# Designing a minibinder for YajD

The target is the putative HNH nuclease YajD from Alphaproteobacteria.

Target sequence: MRKLCAAPGCEDVAAPGKARCPDHQDDQDRRRAARKAAAQATPHAAAARALYADPRWTAAARRFLERHPLCVDCGELGVVEPATDVDHVVPHKGDRQLFWDRSNWQPLCHRCHSRKTAREVWHAHRG

Starting binder sequence: QFDQKEGERVMQQIIDAYKKKGSRRARRKARHFEKQLRKMKRLLKRPKYRRGFGPWFRLQKRRLRRLQQ

Predicted complex (target, then binder):
Amino acid sequence: MRKLCAAPGCEDVAAPGKARCPDHQDDQDRRRAARKAAAQATPHAAAARALYADPRWTAAARRFLERHPLCVDCGELGVVEPATDVDHVVPHKGDRQLFWDRSNWQPLCHRCHSRKTAREVWHAHRG
Amino acid sequence: QFDQKEGERVMQQIIDAYKKKGSRRARRKARHFEKQLRKMKRLLKRPKYRRGFGPWFRLQKRRLRRLQQ
């Protein structure tokens, strides 16, 4: 028996490997994209996108992680965990000086970084 | 530069400090740090990590001092 679409009231079969039928999966994907676009439309988000678009950012972040290869948040808990992300200790909010200030960078694993970023996004959104 | 021999000694002292406390929670902590010591040894076989353990190690030295108080 195939899984039914998770959308309320829908009787269609979910697409293979998905929670929803093709139509409702497309609708969910559009809503997710719209929420992301709205979050990215703020003036701070646009400035931040421009900073991350600098082609030198990926190279600089890689060099930083070569010098600081362990997650600092995990280290506070006594855990040995490789870092994969460069995090800005104080959120830069599109400020070029804070973005490139190496004293404002710290090494985090993806889980710790995602957790911190999610907290910062919550504070950036009203309503 | 990170001194692996000193790092192993500090980690073993943390493990031993938890074992001395003797409670069920402390024995779980000791096993946790034994696992982390093994992971540290594995990563230190790679040159990349020999340079990078300093900050992590300073955090563990601070932990040891607190345990010894």
């Amino acid at each position: 028996m195939r899984k039914l679409c998770a959308a309320p009231g829908c009787e269609d079969v979910a697409a293979p490997g998905k929670a929803r039928c093709p139509d409702h999966q497309d609708d969910q994907d559009r809503r997710r994209a719209a929420r992301k676009a709205a979050a990215q439309a703020t003036p701070h988000a646009a400035a931040a996108r421009a900073l991350y678009a600098d082609p030198r950012w990926t190279a600089a972040a890689r060099r930083f992680l070569e010098r600081h290869p362990l997650c600092v948040d995990c280290g506070e808990l006594g855990v040995v965990e490789p870092a994969t992300d460069v995090d800005h200790v104080v959120p830069h909010k599109g400020d070029r000086q804070l973005f490139w200030d190496r004293s404002n960078w710290q090494p985090l694993c993806h889980r710790c970084h995602s957790r911190k970023t999610a907290r910062e996004v919550w504070h950036a959104h009203r309503g | 530069q990170f001194d692996q021999k000193e790092g192993e000694r500090v980690m073993q002292q943390i493990i031993d400090a938890y074992k001395k406390k003797g409670s069920r929670r402390a024995r779980r902590k000791a096993r946790h740090f034994e696992k982390q010591l093994r992971k540290m040894k594995r990563l230190l076989k790679r040159p990349k990590y020999r340079r990078g353990f300093g900050p992590w190690f300073r955090l563990q030295k601070r932990r040891l001092r607190r345990l010894q108080q």

The structures and binding effects described here all come from computation, and none has been measured.

## Along the target's backbone

Q: The starting binder is the first template, meaning the best design so far. With lysine in place of its Gln36 and alanine in place of its Arg63, which way does predicted binding move?

A: Sharply downward. In the template, Gln36 on helix 2 rests against target Val79 and hydrogen-bonds to the backbone of target Val80, while Arg63 on helix 3 bonds to the backbone of target Glu76. Alanine has no side-chain donor, and lysine differs from glutamine in reach and charge. The variant has no reliable pose, and either mutation could be responsible.

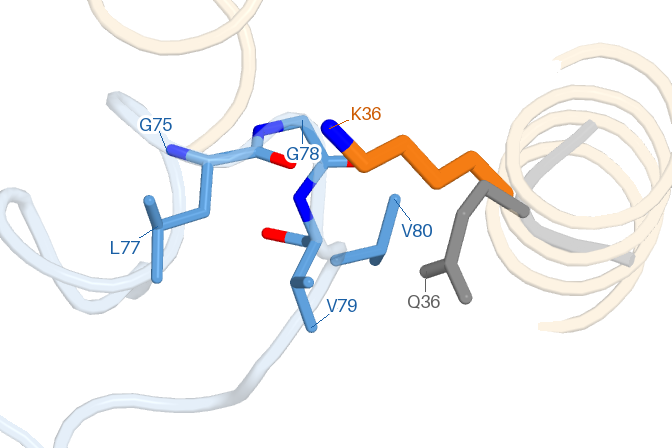
Lysine in place of Gln36, overlaid on the template's pose near target Gly78, Val79 and Val80, with the old side chain gray, the new one orange and target residues blue. Here and below, any dashes link polar atoms that lie close in one sampled model; the description keeps to bonds found in a majority of the models.

Q: Would you expect isoleucine in place of Gln36, serine in place of Lys48 and tyrosine in place of Phe53 to loosen the binder's hold?

A: Yes, the predicted hold loosens greatly, and the binder's placement becomes uncertain. Isoleucine cannot supply glutamine's hydrogen bond. On helix 3, Phe53 lies against target Leu70 and Val80, a greasy surface where a hydroxyl may be unwelcome, while Lys48 only grazes target Glu66 and Pro69. This step cannot separate the three effects.

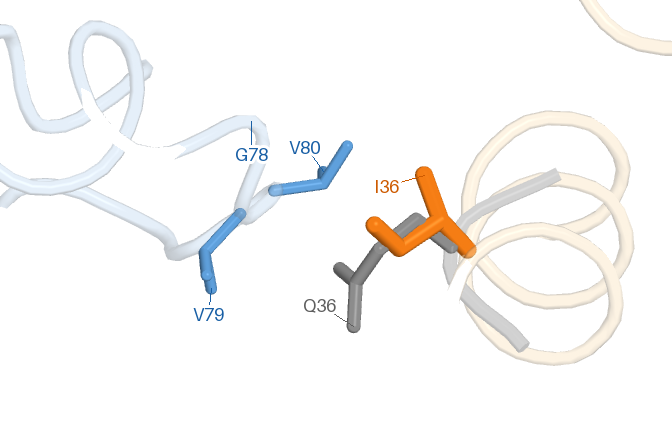
Isoleucine in place of Gln36, beside target Gly78, Val79 and Val80.

Q: If a variant with histidine in place of Gln60 were built, would it beat the template?

A: Probably not; it is predicted to fall far short. Gln60, on helix 3, hydrogen-bonds to the backbone of target Gly75, and this mutation alone leaves no dependable pose. Histidine can also donate a hydrogen bond, but its stiffer ring may not reach the same spot.

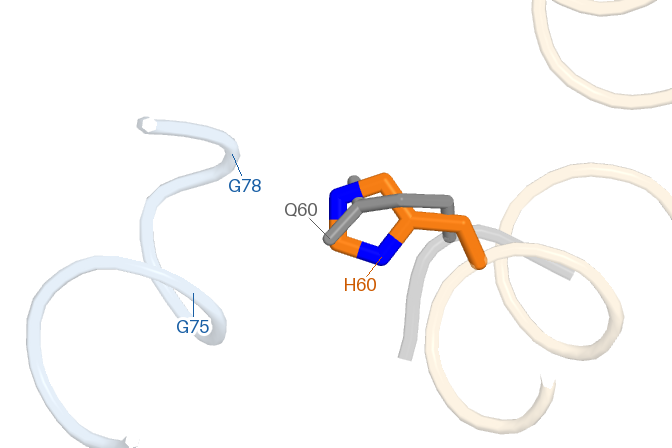
Histidine in place of Gln60, near target Gly75 and Gly78.

Q: With asparagine in place of Gln36 and lysine in place of Met40, how does the binder compare with the template?

A: Its computed binding is much worse, with no well-defined pose. Asparagine keeps the amide but is one carbon shorter, perhaps too short to reach the backbone of target Val80. Lysine also brings a charge to helix 2 where Met40 brushes that valine, so length may not be the only problem.

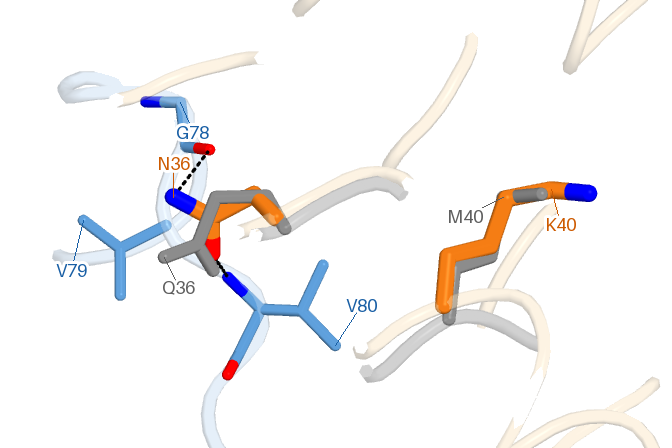
Asparagine in place of Gln36 and lysine in place of Met40, by target Gly78, Val79 and Val80.

## The rim and the Leu70 patch

Q: Does leucine in place of His32 make the binder a weaker or stronger partner?

A: Stronger, by prediction. His32, on helix 2, only skims target Leu77, Gly78 and Val79, and leucine makes no lasting contact. The binder's Trp56 even stops leaning on target Val79. The contacts do not explain the gain, though leucine's preference for helices may help. This variant becomes the template.

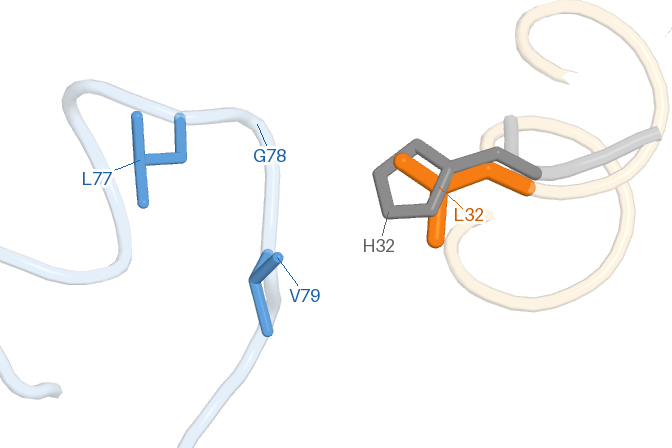
Leucine in place of His32, near target Leu77, Gly78 and Val79.

Q: Given threonine in place of Lys48 and arginine in place of Phe53, in which direction does binding change?

A: Predicted binding deteriorates badly. The binder adopts a different pose, in which Arg53 merely grazes target His68 and Thr48 has no persistent partner. Phenylalanine had covered target Leu70 and Val80, whereas Lys48 was marginal. Putting a charge at that nonpolar patch is the likelier cause, although it is not tested alone.

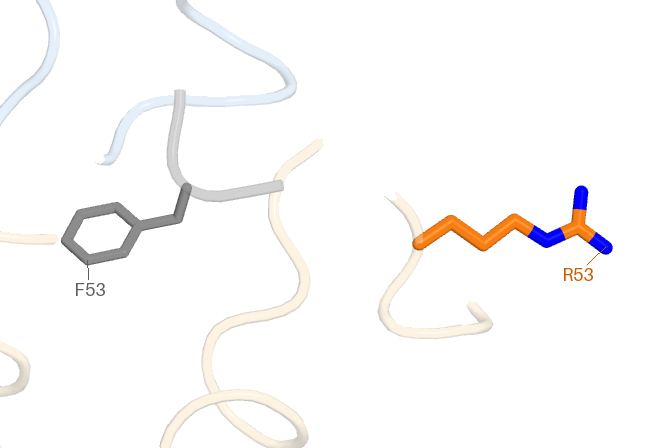
Arginine in place of Phe53, with the old binder overlaid on the new pose and no target residue near enough to draw.

Q: Should tyrosine in place of Phe33 loosen the binder's grip?

A: No, the modelled grip is about the same. Both rings sit on helix 2 and lie against target Gly78, whose lack of a side chain lets a flat group approach closely. The hydroxyl seems to add little, and the template keeps Phe33.

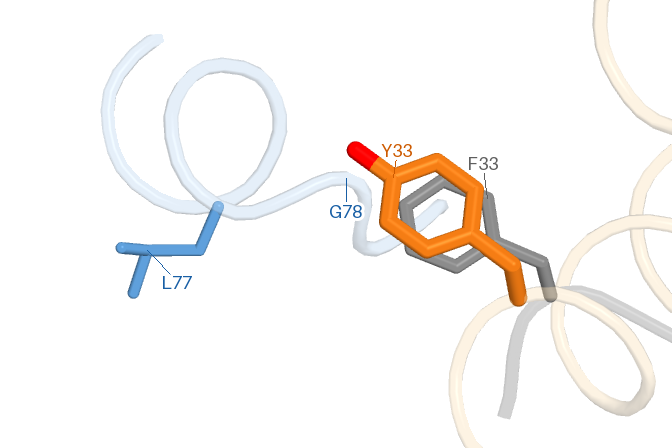
Tyrosine in place of Phe33, beside target Leu77 and Gly78.

Q: Suppose the binder had phenylalanine in place of Ala17 and methionine in place of Arg46. Would it outdo the template?

A: Most likely, yes, according to the prediction. Position 17 is on helix 1 and position 46 is in a loop, and neither touches the target consistently before or after. Any benefit is presumably indirect, perhaps through the binder's own fold. Both mutations enter the template together.

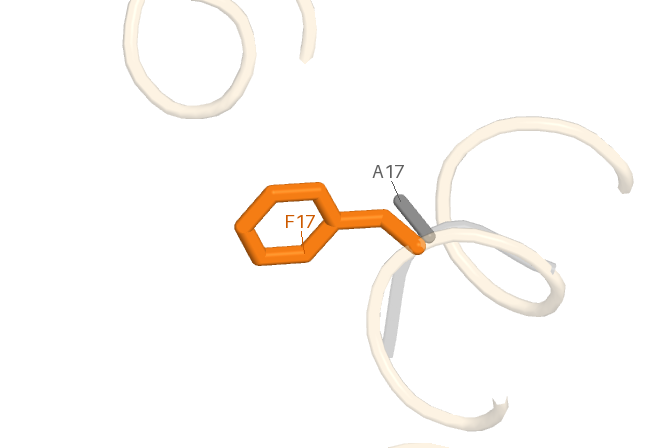
Phenylalanine in place of Ala17, with no target residue within drawing range.

## The Gly75–Glu76 region and its surroundings

Q: How does a binder with isoleucine in place of Gly52, tyrosine in place of Leu59 and isoleucine in place of Arg63 measure up to the template?

A: It is predicted to bind far worse and has no trustworthy pose. All three sites are on helix 3. Gly52 passes close to target Arg67, Pro69 and Leu70, and Leu59 nestles against target Gly75 and Glu76, so added bulk could crowd either site. Ile63 also cannot hydrogen-bond to target Glu76 as arginine does.

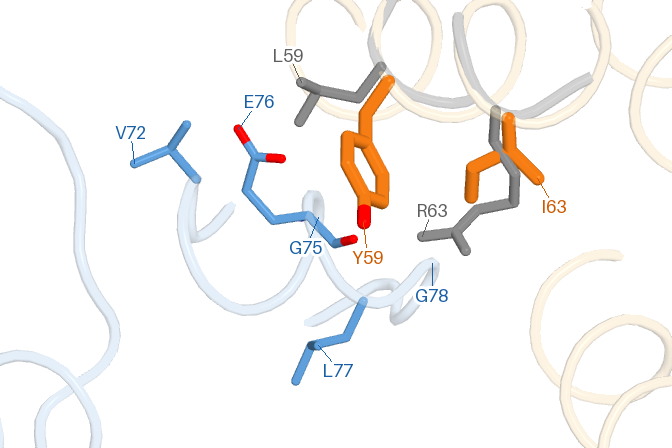
Tyrosine in place of Leu59 and isoleucine in place of Arg63, overlaid on the template's pose near target Gly75, Glu76 and Leu77.

Q: With only phenylalanine in place of Leu59, is the binder a weaker or stronger partner?

A: Much weaker, the model suggests. The ring leaves target Gly75 and lies across Glu76, Leu77 and Gly78 as the pose shifts. The binder's Pro55 picks up target Gly75 and Glu76, and its Trp56 forms a backbone-to-backbone hydrogen bond with Gly75. However, Trp56 loses its packing on target Leu70 and its bond to the target Val79 backbone, and binder Phe33 leaves target Gly78. The new contacts apparently cannot repay those losses.

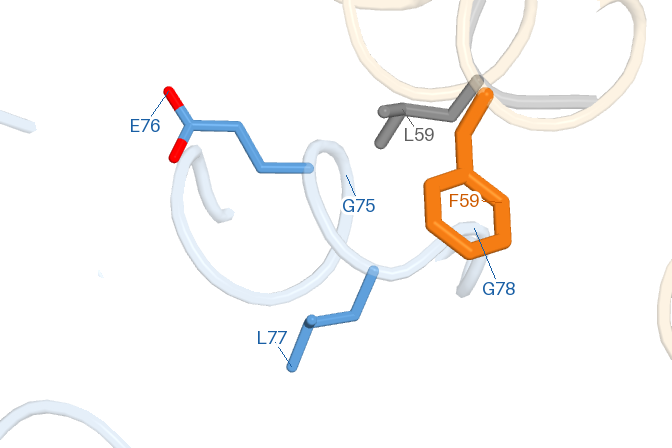
Phenylalanine in place of Leu59 near target Gly75, Glu76, Leu77 and Gly78, with the old binder overlaid on the new pose.

Q: For tyrosine in place of Phe33, arginine in place of Lys48 and tyrosine in place of Phe57, which way does binding go?

A: Downward, in the computation. Tyr33 still covers target Gly78, Arg48 still skims target Glu66 and Pro69, and position 57 on helix 3 still has no regular contact. Nothing here accounts for the decline. Tyr33 was neutral on an earlier template, which points tentatively to the other two mutations.

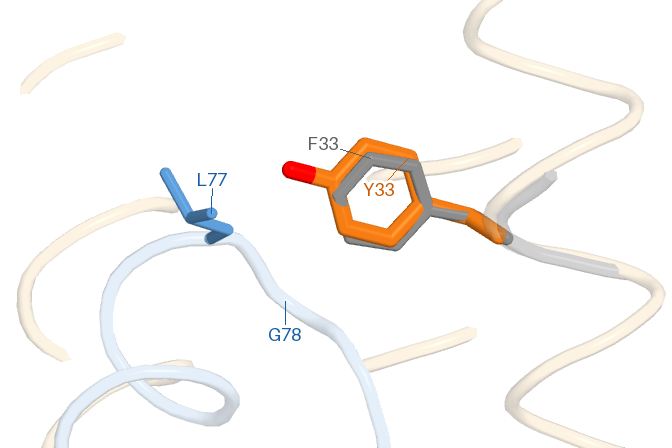
Tyrosine in place of Phe33, with target Leu77 and Gly78.

Q: Would you expect arginine in place of Gln36, lysine in place of Met40 and arginine in place of Lys48 to slacken the hold?

A: Yes, the predicted hold slackens drastically, and no convincing pose emerges. Positions 36 and 40 both gain positive charge where the old residues met target Val80, while position 48 keeps its charge at the rim. Every replacement of Gln36 has accompanied a large loss, which suggests that its amide and reach matter, but none has come alone.

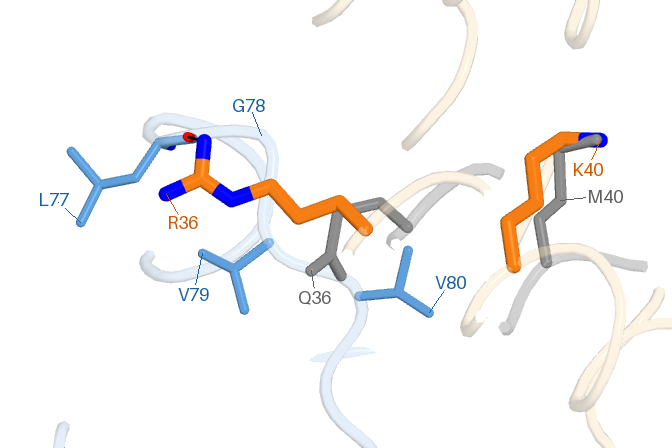
Arginine in place of Gln36 and lysine in place of Met40, near target Gly78, Val79 and Val80.

Q: Would a binder built with isoleucine in place of Leu59, leucine in place of Gln60 and asparagine in place of Arg63 surpass the template?

A: Probably not; its computed binding lags far behind. Ile59 touches target Glu76 but misses Gly75, and Leu60 cannot make glutamine's hydrogen bond to that glycine. Asn63 keeps the bond to the target Glu76 backbone, but binder Trp56 loses its bond to target Val79. Giving up both contacts with Gly75 is a plausible cause.

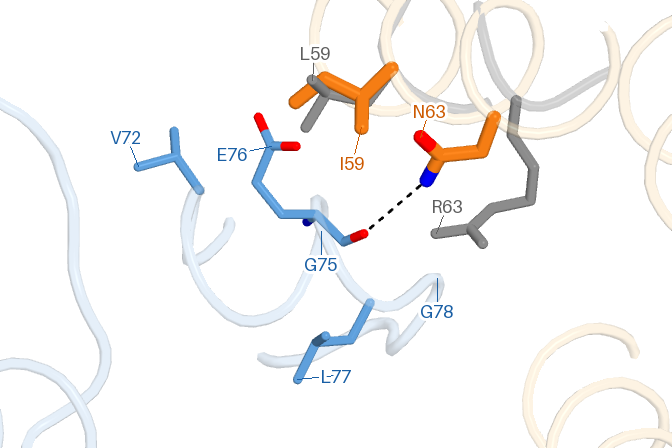
Isoleucine in place of Leu59 and asparagine in place of Arg63, by target Gly75, Glu76 and Leu77.

Q: After introducing valine in place of Leu59, how does the binder compare with the template?

A: It is predicted to bind worse. Like isoleucine, valine branches close to the backbone, and it too keeps target Glu76 while losing Gly75. As a lone mutation, it supports the idea that position 59 should meet both residues.

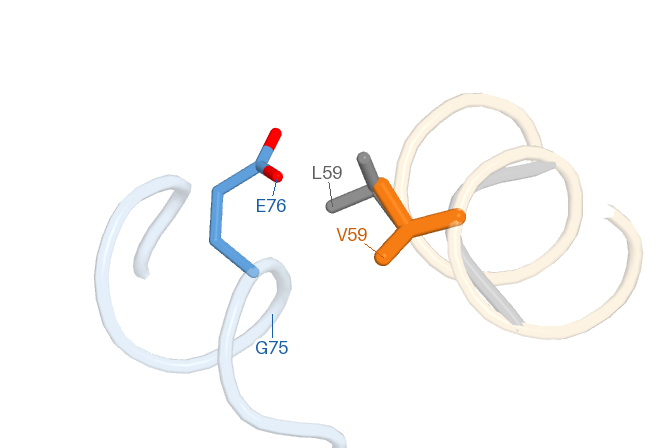
Valine in place of Leu59 beside target Gly75 and Glu76, with the old binder overlaid on the new pose.

## Across the face of helix 3

Q: Is a variant with leucine in place of Phe57, proline in place of Leu59 and asparagine in place of Arg63 a weaker or stronger partner?

A: Stronger, the prediction indicates. Proline often disrupts helices, yet here its compact ring meets both target Gly75 and Glu76. Neither Leu57 nor Asn63 holds a contact, so the hydrogen bond from position 63 appears dispensable in this setting. Binder Arg51 now lies against target Arg67 and Pro69, while binder Tyr49 leaves target Leu70. No single mutation can take the credit, and all three join the template.

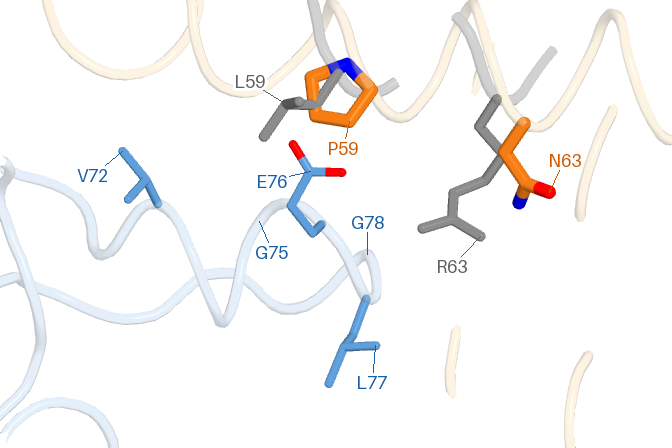
Proline in place of Leu59 and asparagine in place of Arg63, near target Gly75, Glu76 and Leu77.

Q: With tryptophan in place of Lys39, threonine in place of Arg51 and glutamine in place of Trp56, does binding rise or fall?

A: Predicted binding falls steeply, leaving no credible pose. Lys39, on helix 2, packs against target Val80, bonds to its backbone and forms a salt bridge with target Glu81, which tryptophan cannot do. Trp56 covers target Leu70 and Val80 and bonds to the Val79 backbone; glutamine offers far less nonpolar surface. Threonine removes a positive charge near target Arg67, but may also forfeit Arg51's packing. The separate costs are unknown.

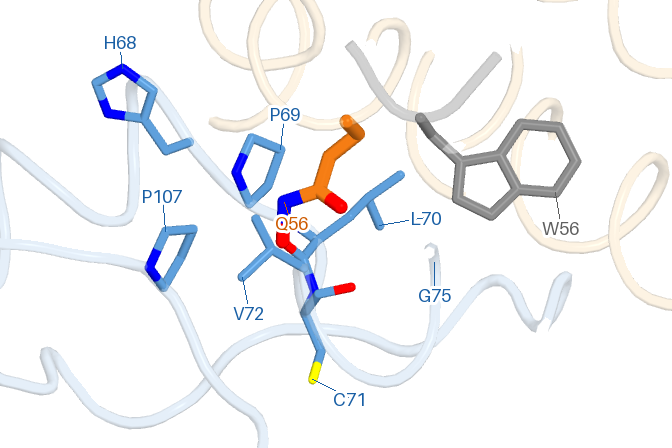
Glutamine in place of Trp56, near target Pro69, Leu70, Val72 and Gly75.

Q: Are phenylalanine in place of Lys48 and aspartate in place of Phe53 likely to loosen the binder's hold?

A: Yes, the modelled hold is far looser. Asp53 abandons target Leu70 and Val80, and Phe48 only brushes target Glu66. As the pose shifts, the binder's Met40, Leu43 and Leu44 meet target Val80, Pro82 and Pro69 respectively, while its Tyr49 loses Pro82 and its Arg51 loses Pro69. Either charge at position 53 thus seems ill suited to the patch, though position 48 changes each time too.

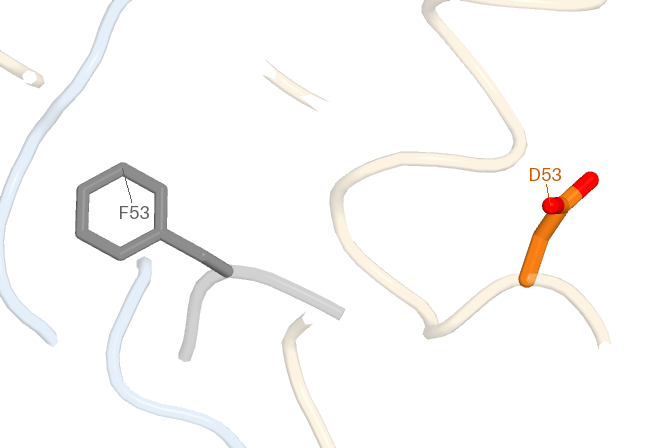
Aspartate in place of Phe53, with the old binder overlaid on the new pose and no target residue close enough to show.

## The whole interface

The best design carries Phe17, Leu32, Met46, Leu57, Pro59 and Asn63. It is predicted to bind far better than the starting binder, and its interface is modelled with confidence.

Final binder sequence: QFDQKEGERVMQQIIDFYKKKGSRRARRKARLFEKQLRKMKRLLKMPKYRRGFGPWLRPQKRNLRRLQQ

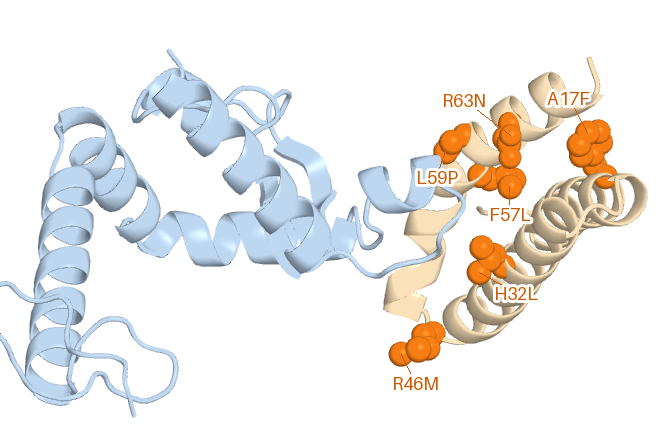
The final complex, with the target pale blue, the binder pale orange and side chains that differ from the start as orange spheres.

The predictions favor a binder that covers the target's nonpolar Leu70 and Val80 with aromatic side chains, here Phe53 and Trp56, with binder Tyr49 on target Pro69 and Pro82. Either phenylalanine or tyrosine at binder position 33 suits target Gly78.

They also favor hydrogen bonds to the target's backbone: from binder Gln36 and Lys39 to Val80, from Trp56 to Val79, and from Gln60 to Gly75. Of these, only Gln60 is tested alone. Positive side chains at binder positions 39 and 62 pair with target Glu81 and Glu76. Position 59 does best with leucine or proline, which touch both target Gly75 and Glu76.

The predictions argue against aromatic or beta-branched residues at position 59 and, less directly, against charge at 53 or replacing Gln36. They also reward some mutations with no lasting target contact, so the binder's rim and interior deserve attention too.